# Side-chain edits in a nanobody directed at a Stappiaceae surface antigen domain

The target is a surface antigen domain-containing protein from Stappiaceae, possibly represented here by a single domain. The site considered is a surface of β-strands and adjoining loop residues in the C-terminal part of the sequence.

Target sequence: MLFLLTTLLSACTEVTSQVDLGDGLTEGGSSLGSSDRSIAKKNLQHALEKSLSGNAMRWQNPASGASGSVTPLRTWKTAQGTYCRAYLERITFSSGKSLSREGIACRTSSAVWLSA

Starting nanobody (VHH, 125 residues): QVQLVESGGGVVQPGRSLRLSCAASGSITRIINMGWYRQAPGKQRELVASILSVGSITNYADSVKGRFTISRDNSKNTMYLQMNSLKPEDTAVYYCYADIVIYRGGSISGLGKYWGQGTQVTVSS

Backbone model:
């Protein structure tokens, strides 16, 4: 069982690897399964694309008992016009433990938000 | 408290190459986006190339595609622009820029926008 807390970011999350949601994120031995990660990733894309700042977008996975939310916080543009949003993500694992983190993501021309 | 410093400009003949560097120093937190703009006399400043930290996604002006390559060295907080097959129309002052996260009280507060002082590139016979 591999737990990685490292912060190398170029291959951004690389040391080995860590950790976006679902890619090794753990809390006291709890982790997201692959279906949880898929749901969370889709929820993140929807929240960043559609939610107003301050409005949480939530998900649940009844099969695992995991749940989470994404709340966009602020939106900026880069110098060449790329939109980026800060967000708060909360995960409640099936164990009942919770984790919160802030992230920032930027919108590509294909309308996909990539975590920075 | 962040400074961007360009280097590598100069005078070269058409068809030659130059490599520009942009070093970031100071209170560097997380660089989201870096890139190069250029401005020739009498013209508007234009984007040349940029690189988003996420996914290392690059973007190039049509006039430089295939000739210029942007890259980063994360260990040195430095960005490079390799300029091959230079043409007289590439003559300009080249400016690097960066969008860098501002934290306040441990939370993301915004993106600071920073510009270098510029470095002259002249391509002439």
């Amino acid at each position: 069982m591999l737990f990685l807390l490292t912060t190398l970011l170029s291959a951004c999350t690389e040391v080995t690897s860590q950790v976006d949601l679902g890619d090794g994120l753990t809390e006291g031995g709890s982790s997201l399964g692959s279906s949880d990660r898929s749901i969370a990733k889709k929820n993140l894309q929807h929240a960043l694309e559609k939610s107003l700042s301050g409005n949480a977008m939530r998900w649940q996975n009844p099969a695992s008992g995991a749940s989470g939310s994404v709340t966009p916080l602020r939106t900026w543009k880069t110098a060449q016009g790329t939109y980026c949003r800060a967000y708060l993500e909360r995960i409640t694992f099936s164990s009942g433990k919770s984790l919160s983190r802030e992230g920032i993501a930027c919108r590509t021309s294909s309308a996909v938000w990539l975590s920075a | 408290q962040v400074q961007l410093v360009e280097s590598g400009g100069g005078v070269v003949q058409p068809g030659r190459s130059l490599r520009l560097s942009c070093a970031a120093s100071g209170s560097i937190t997380r660089i989201i986006n870096m890139g190069w703009y250029r401005q020739a006399p009498g013209k508007q400043r234009e984007l040349v190339a940029s690189i988003l930290s996420v996914g290392s996604i690059t973007n190039y002006a049509d006039s430089v595609k295939g000739r210029f390559t942007i890259s980063r060295d994360n260990s040195k907080n430095t960005m490079y622009l390799q300029m091959n097959s230079l043409k007289p129309e590439d003559t300009a002052v080249y400016y690097c820029y960066a969008d860098i996260v501002i934290y306040r009280g441990g939370s993301i507060s915004g993106l600071g926008k920073y510009w270098g002082q510029g470095t002259q590139v002249t391509v002439s016979s």

All structures and binding effects described here are computed, and none has been measured. Numbering is sequential along each chain and follows no antibody scheme. Each candidate is made from the best design so far, called the reference, and compared with it. The first reference is the starting nanobody, which the model cannot place reliably on the target.

## 1. D99E

With D99E in CDR3, the nanobody is predicted to bind more tightly. It now has a defined pose, in which Glu99 rests against target Thr78 and Ala79 and hydrogen-bonds to the Ala79 backbone. The charge is the same, so the extra methylene probably helps by bringing the carboxylate within reach of this loop. The candidate becomes the reference.

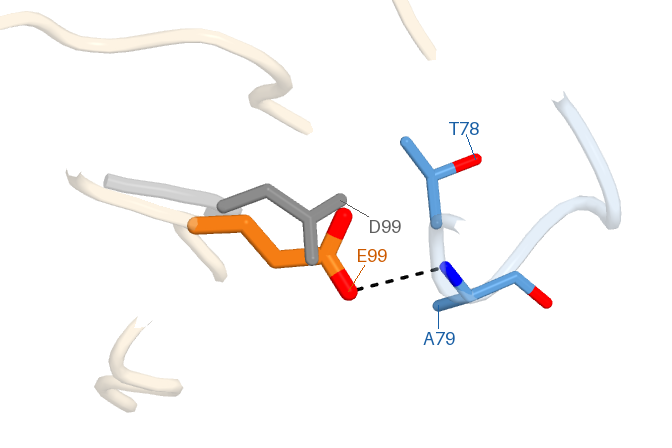
D99E beside target Thr78 and Ala79, with the old side chain gray, the new one orange and target residues blue. Only one of the repeated predictions is pictured each time, with dashes for its possible hydrogen bonds; the text counts only contacts that most of the models share.

## 2. L52D and G55I

Two CDR2 edits, L52D and G55I, leave predicted binding essentially unchanged. Position 52 exchanges packing against target Thr82 for a hydrogen bond to it. Gly55 only grazed target Leu114, whereas Ile55 lies against Thr82 and Cys106. However, the pose shifts, and binder Ile32, Tyr37 and Ile57 lose their contacts with target Ile104, Gln80 and Thr108, respectively. Gains and losses may cancel, and the reference stays.

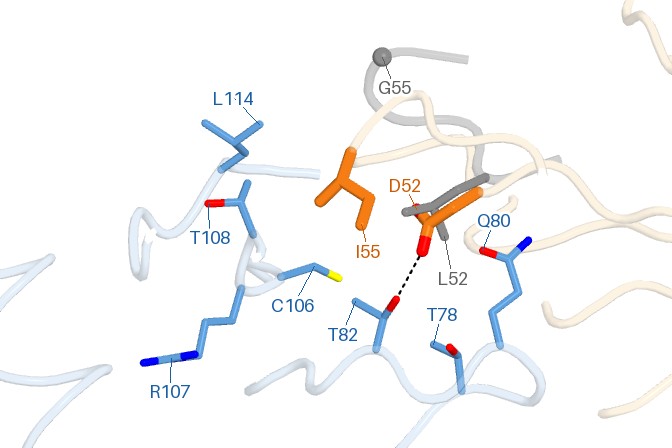
L52D and G55I near target Thr82, Cys106 and Leu114, with the old binder superposed on the new pose.

## 3. G55D and L111F

G55D in CDR2 and L111F in CDR3 make binding far less likely, by the model, and no reliable pose remains. In the reference, Gly55 skims target Leu114 and Leu111 leans on target Trp76. A carboxylate may be poorly suited to the first spot, or a rigid ring to the second, but the effects cannot be separated. Neither edit is kept.

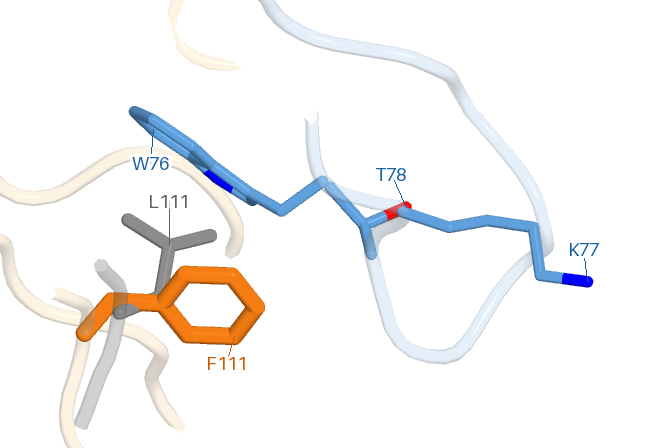
L111F on the reference pose, near target Trp76, Lys77 and Thr78.

## 4. S50H

Predicted binding is sharply reduced by S50H in CDR2. Ser50 sits against target Gln80, and with histidine there the model finds no dependable placement. This single edit suggests that the space beside Gln80 accommodates a small hydroxyl side chain but not an imidazole ring. Ser50 is retained.

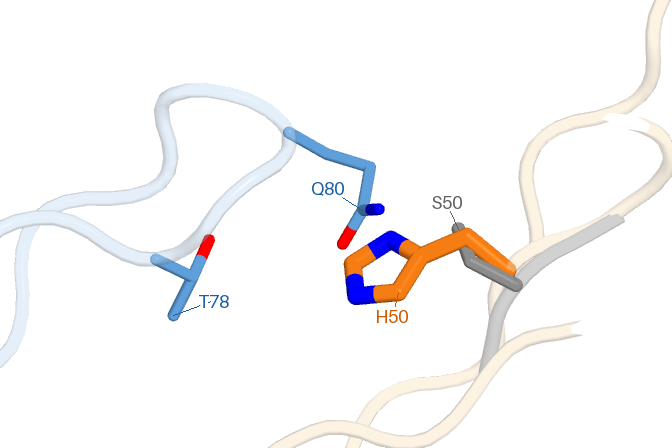
S50H on the reference pose, beside target Thr78 and Gln80.

## 5. I32V and Y97L

The candidate with I32V in CDR1 and Y97L in CDR3 is predicted to bind much more weakly. In the reference, Ile32 meets target Ile104 and Tyr97 meets target Ala79, but the candidate has no settled pose. Both replacements are smaller and may leave these nonpolar contacts underfilled, though either could be responsible. Both are dropped.

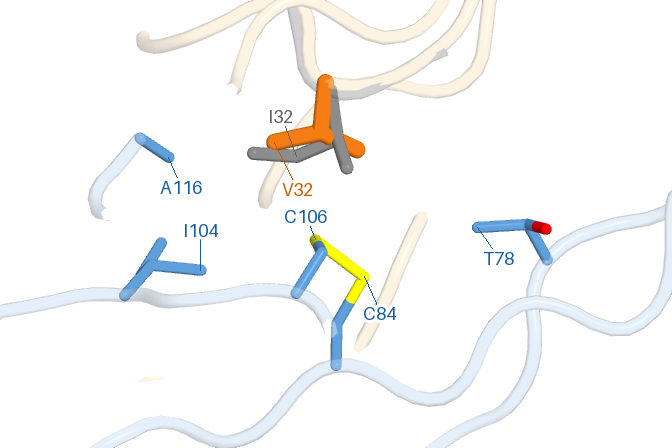
I32V on the reference pose, near target Cys84, Ile104 and Cys106.

## 6. I57Y and I108E

Combining I57Y in CDR2 with I108E in CDR3 greatly reduces predicted binding, and the pose becomes uncertain. Binder Ile57 had rested on target Thr108, and binder Ile108 on the hydrophobic patch of target Trp76, Ala86 and Ile104. Burying a carboxylate in that patch would be costly and is a plausible cause, although the tyrosine may contribute. The reference stands.

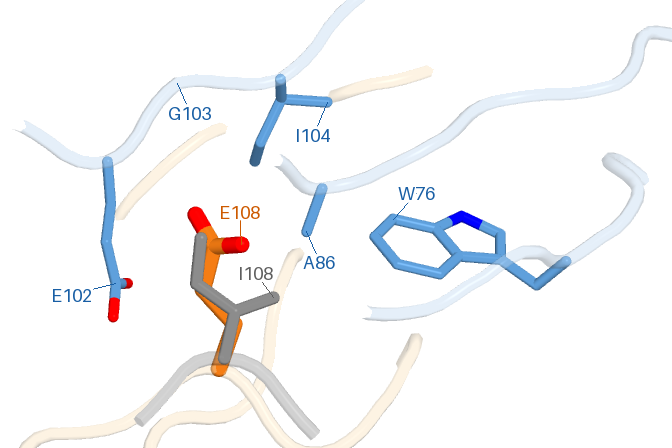
I108E on the reference pose, among target Trp76, Ala86, Glu102 and Ile104.

## 7. S109W

For S109W in CDR3, predicted binding is about the same. Serine and tryptophan both hydrogen-bond to target Arg74 through their own backbone, despite a shift in pose. The indole adds no contact, which suggests that this position contributes mainly through its main chain. The edit is not adopted.

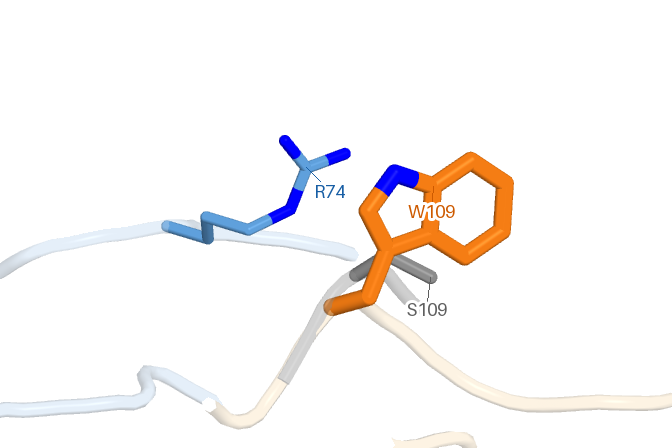
S109W beside target Arg74.

## 8. R30P and Y97L

With R30P in CDR1 and Y97L in CDR3, the nanobody is much less likely to bind, by the model, and cannot be placed with confidence. Arg30 had lain against target Ala116, and Tyr97 against target Ala79. Proline may distort CDR1, but Y97L is shared with candidate 5, so loss of the aromatic ring is also suspect. Neither edit is carried forward.

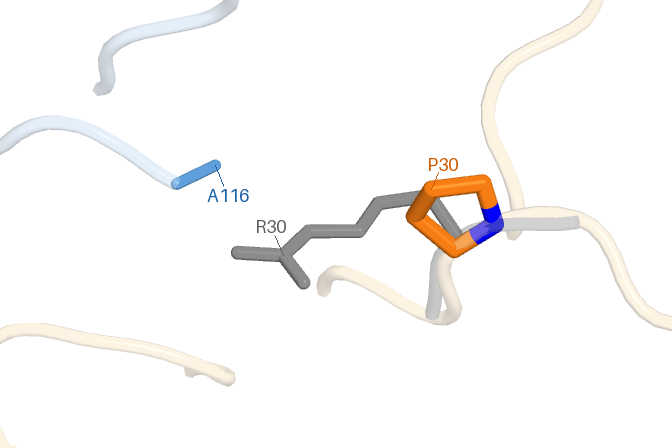
R30P on the reference pose, next to target Ala116.

## 9. L52Y, I57T and Y97E

L52Y and I57T in CDR2, together with Y97E in CDR3, give far weaker predicted binding. The original residues contact target Thr82, Thr108 and Ala79, respectively, while the candidate lacks a reliable pose. Added bulk at 52, a shorter side chain at 57 or a charge at 97 could each be the cause. All three are discarded.

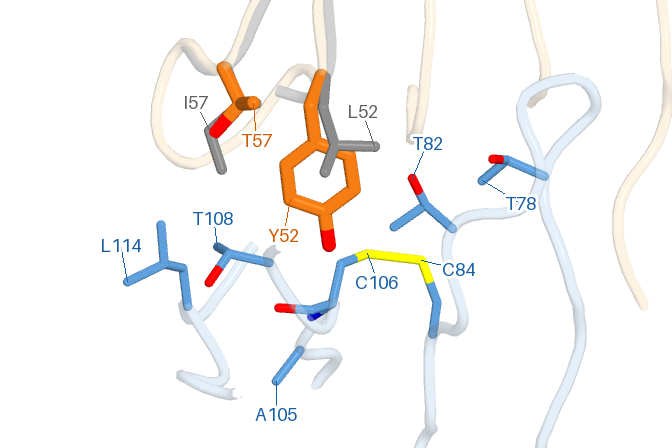
L52Y and I57T on the reference pose, near target Thr82, Cys106 and Thr108.

## 10. I32V, V54I and S109A

Predicted binding is reduced by I32V, V54I and S109A, one in each CDR, and no clear pose emerges. Alanine could still supply the backbone hydrogen bond to target Arg74, so the other edits seem likelier causes. I32V removes a carbon next to target Ile104. V54I adds one where valine already nestles among target Cys106, Leu114, Ser115 and Ala116. The reference is unchanged.

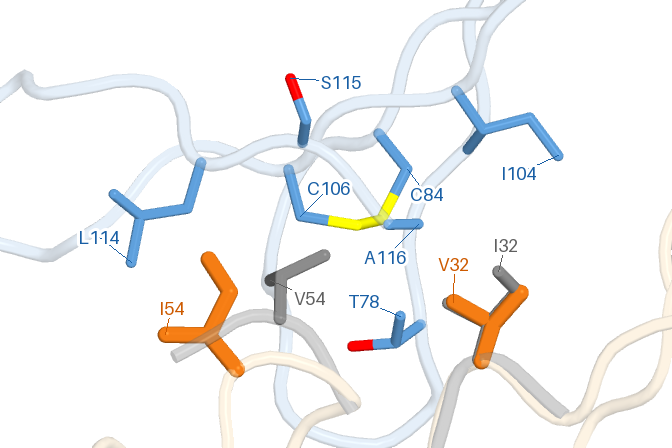
I32V and V54I on the reference pose, near target Ile104, Cys106, Leu114 and Ala116.

## 11. L52Q and I57R

The nanobody carrying L52Q and I57R in CDR2 is predicted to bind more tightly. In a shifted pose, Gln52 hydrogen-bonds to target Thr82, which leucine only lay against. Arg57 gives up the isoleucine's packing with target Thr108 and lightly brushes target Thr82 and Ser109. Polar side chains plausibly suit these hydroxyl-bearing residues. Still, Asp52 also bonded to Thr82 in candidate 2 without a net gain, so that bond may not be the whole explanation. Both edits enter the reference.

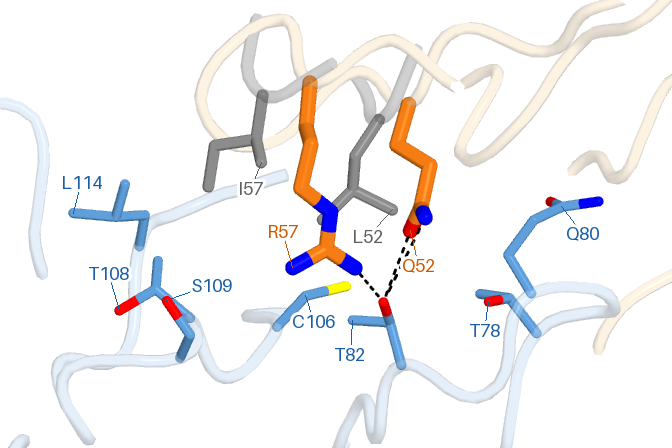
L52Q and I57R near target Thr82, Thr108 and Ser109.

## 12. R30I and V54I

R30I in CDR1 with V54I in CDR2 lowers predicted binding substantially and leaves the pose unresolved. In the reference, Arg30 has only glancing contact with target Ile104 and Ala116, while Val54 fits against target Cys106, Leu114 and Ala116. V54I also appeared in candidate 10, which hints at crowding there, though it is not tested alone. Neither edit is retained.

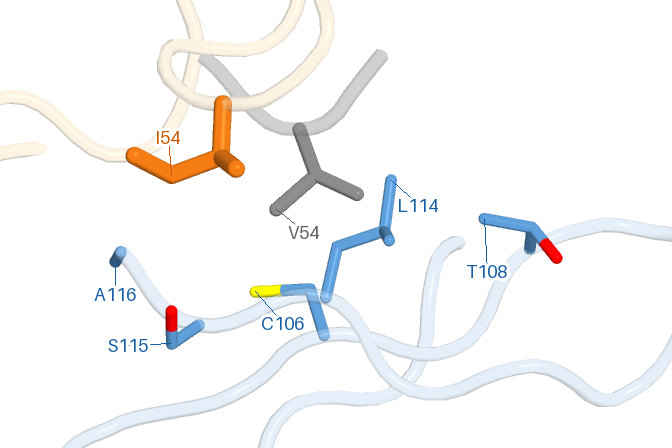
V54I near target Cys106, Leu114, Ser115 and Ala116.

## 13. N33L, V101P and L111I

Predicted binding is improved by N33L in CDR1 together with V101P and L111I in CDR3. Leu33 trades the asparagine's hydrogen bond to target Gln80 for packing against Ala79 and Gln80. Binder Ser50 switches from packing against Gln80 to hydrogen bonding with it, and binder Gln52 gains both kinds of contact there. Pro101 and Ile111 preserve the contacts with target Ile104 and Trp76, respectively.

Better enclosure of Gln80 may explain the gain, as may a CDR3 stiffened by proline. No edit is isolated, and all three join the reference.

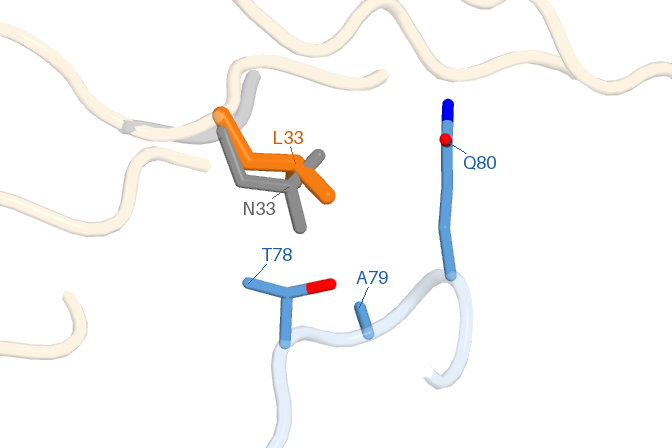
N33L beside target Thr78, Ala79 and Gln80, with the old binder superposed on the new pose.

## 14. R57Y and E99Y

Introducing R57Y in CDR2 and E99Y in CDR3 makes binding far less likely, by the model. The nanobody adopts a different pose, with Tyr57 against target Arg74 and Tyr99 against target Ile104 and Ala116. Gone are the hydrogen bond from the Arg57 backbone to target Gln80 and the hold of Glu99 on target Thr78 and Ala79. Given candidate 1, losing the glutamate probably matters. The reference is kept.

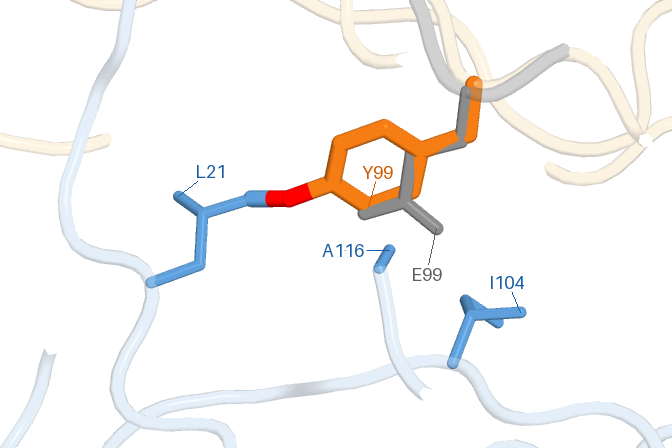
E99Y near target Leu21, Ile104 and Ala116, with the old binder superposed on the new pose.

## 15. P101E and I111L

A candidate with P101E and I111L, both in CDR3, is predicted to bind much more weakly. In a different pose, position 101 leaves target Ile104, and the glutamate forms hydrogen bonds with target Ser53 and Thr75 and a salt bridge with target Arg85. Position 111, formerly set against target Trp76, now only skims it and Thr75. Earlier references tolerated Leu111, so a charge in place of the nonpolar partner of Ile104 is the likelier cause. Both edits are dropped.

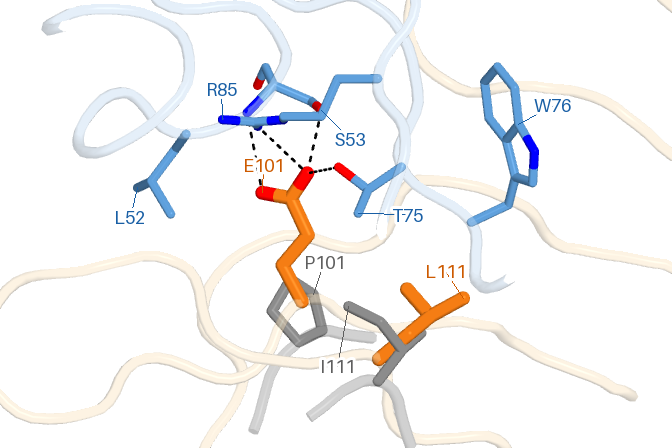
P101E and I111L near target Ser53, Thr75, Trp76 and Arg85, with the old binder superposed on the new pose.

## 16. Y103D and S107H

The CDR3 edits Y103D and S107H improve predicted binding. Tyr103 had only slight contact with target Ile104, and Asp103 has no persistent partner on the target. His107 keeps the serine's hydrogen bond to target Glu102 and also lays its ring against that residue. This added surface is a reasonable explanation, although an indirect effect of Asp103 cannot be excluded. The candidate becomes the reference.

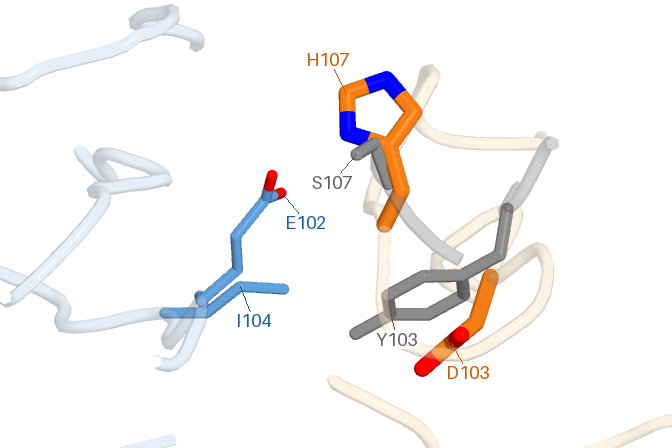
Y103D and S107H near target Glu102 and Ile104.

## 17. R57L and I108W

With R57L in CDR2 and I108W in CDR3, predicted binding is greatly reduced. Leu57 keeps the backbone hydrogen bond to target Gln80 but loses the one Arg57 makes to target Thr82. Trp108 retains its backbone bond to target Glu102 and its packing with Ala86 and Ile104, but now lies against Arg74 and Trp76 instead of Glu102 and Gly103.

As the pose shifts, binder His107 stops packing against target Glu102, and binder Ser109 loses its backbone bond to target Arg74. The bulky indole may displace the loop, though the leucine could share responsibility. The reference stays.

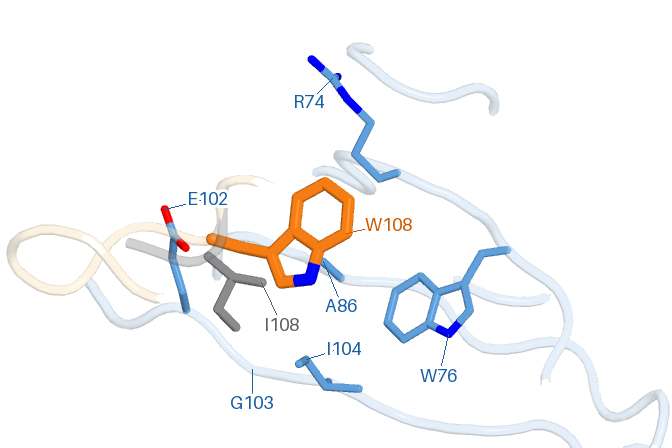
I108W among target Arg74, Trp76, Ala86, Glu102 and Ile104.

## The best design

Candidate 16 is the best overall, carrying N33L, L52Q, I57R, D99E, V101P, Y103D, S107H and L111I. It is predicted to bind far more tightly than the starting nanobody, and its interface is modelled with confidence.

Final sequence: QVQLVESGGGVVQPGRSLRLSCAASGSITRIILMGWYRQAPGKQRELVASIQSVGSRTNYADSVKGRFTISRDNSKNTMYLQMNSLKPEDTAVYYCYAEIPIDRGGHISGIGKYWGQGTQVTVSS

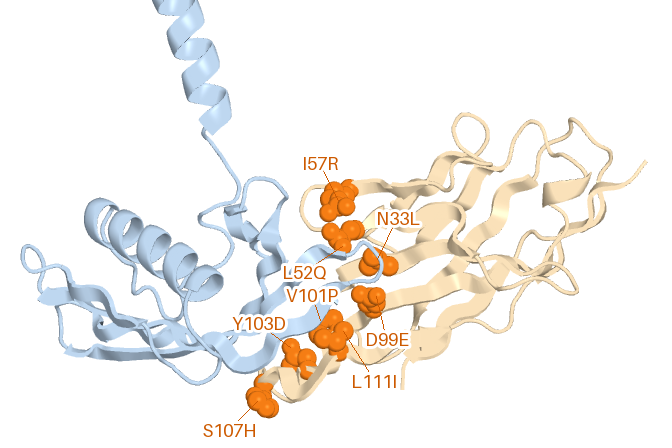
The final complex, with the target pale blue, the binder pale orange and side chains that differ from the start as orange spheres.

## What the predictions favor

Around target Thr78, Ala79, Gln80 and Thr82, the predictions favor a mostly polar set of partners. These are a small serine at binder position 50, hydrogen-bonding glutamine and arginine at 52 and 57, and a glutamate at 99 that reaches the loop backbone. Binder Leu33 and Asn59 add packing around Gln80.

On the hydrophobic strand surface, they favor modestly sized nonpolar side chains. Binder Val54 faces target Cys106, Leu114 and Ala116, Pro101 faces Ile104, Ile108 covers Ala86 and Ile104, and Ile111 meets Trp76. Alongside them, binder His107 and the Ile108 backbone hydrogen-bond to target Glu102, and the binder's Ser109 backbone bonds to target Arg74.

The clearest edit to avoid is histidine at binder position 50. Acidic residues at 101 or 108, larger side chains at 54 or 108, valine at 32, and replacement of Arg30, Tyr97 or Glu99 also accompany weaker predicted binding. Each of these is seen only alongside other edits, so the individual effects remain inferences.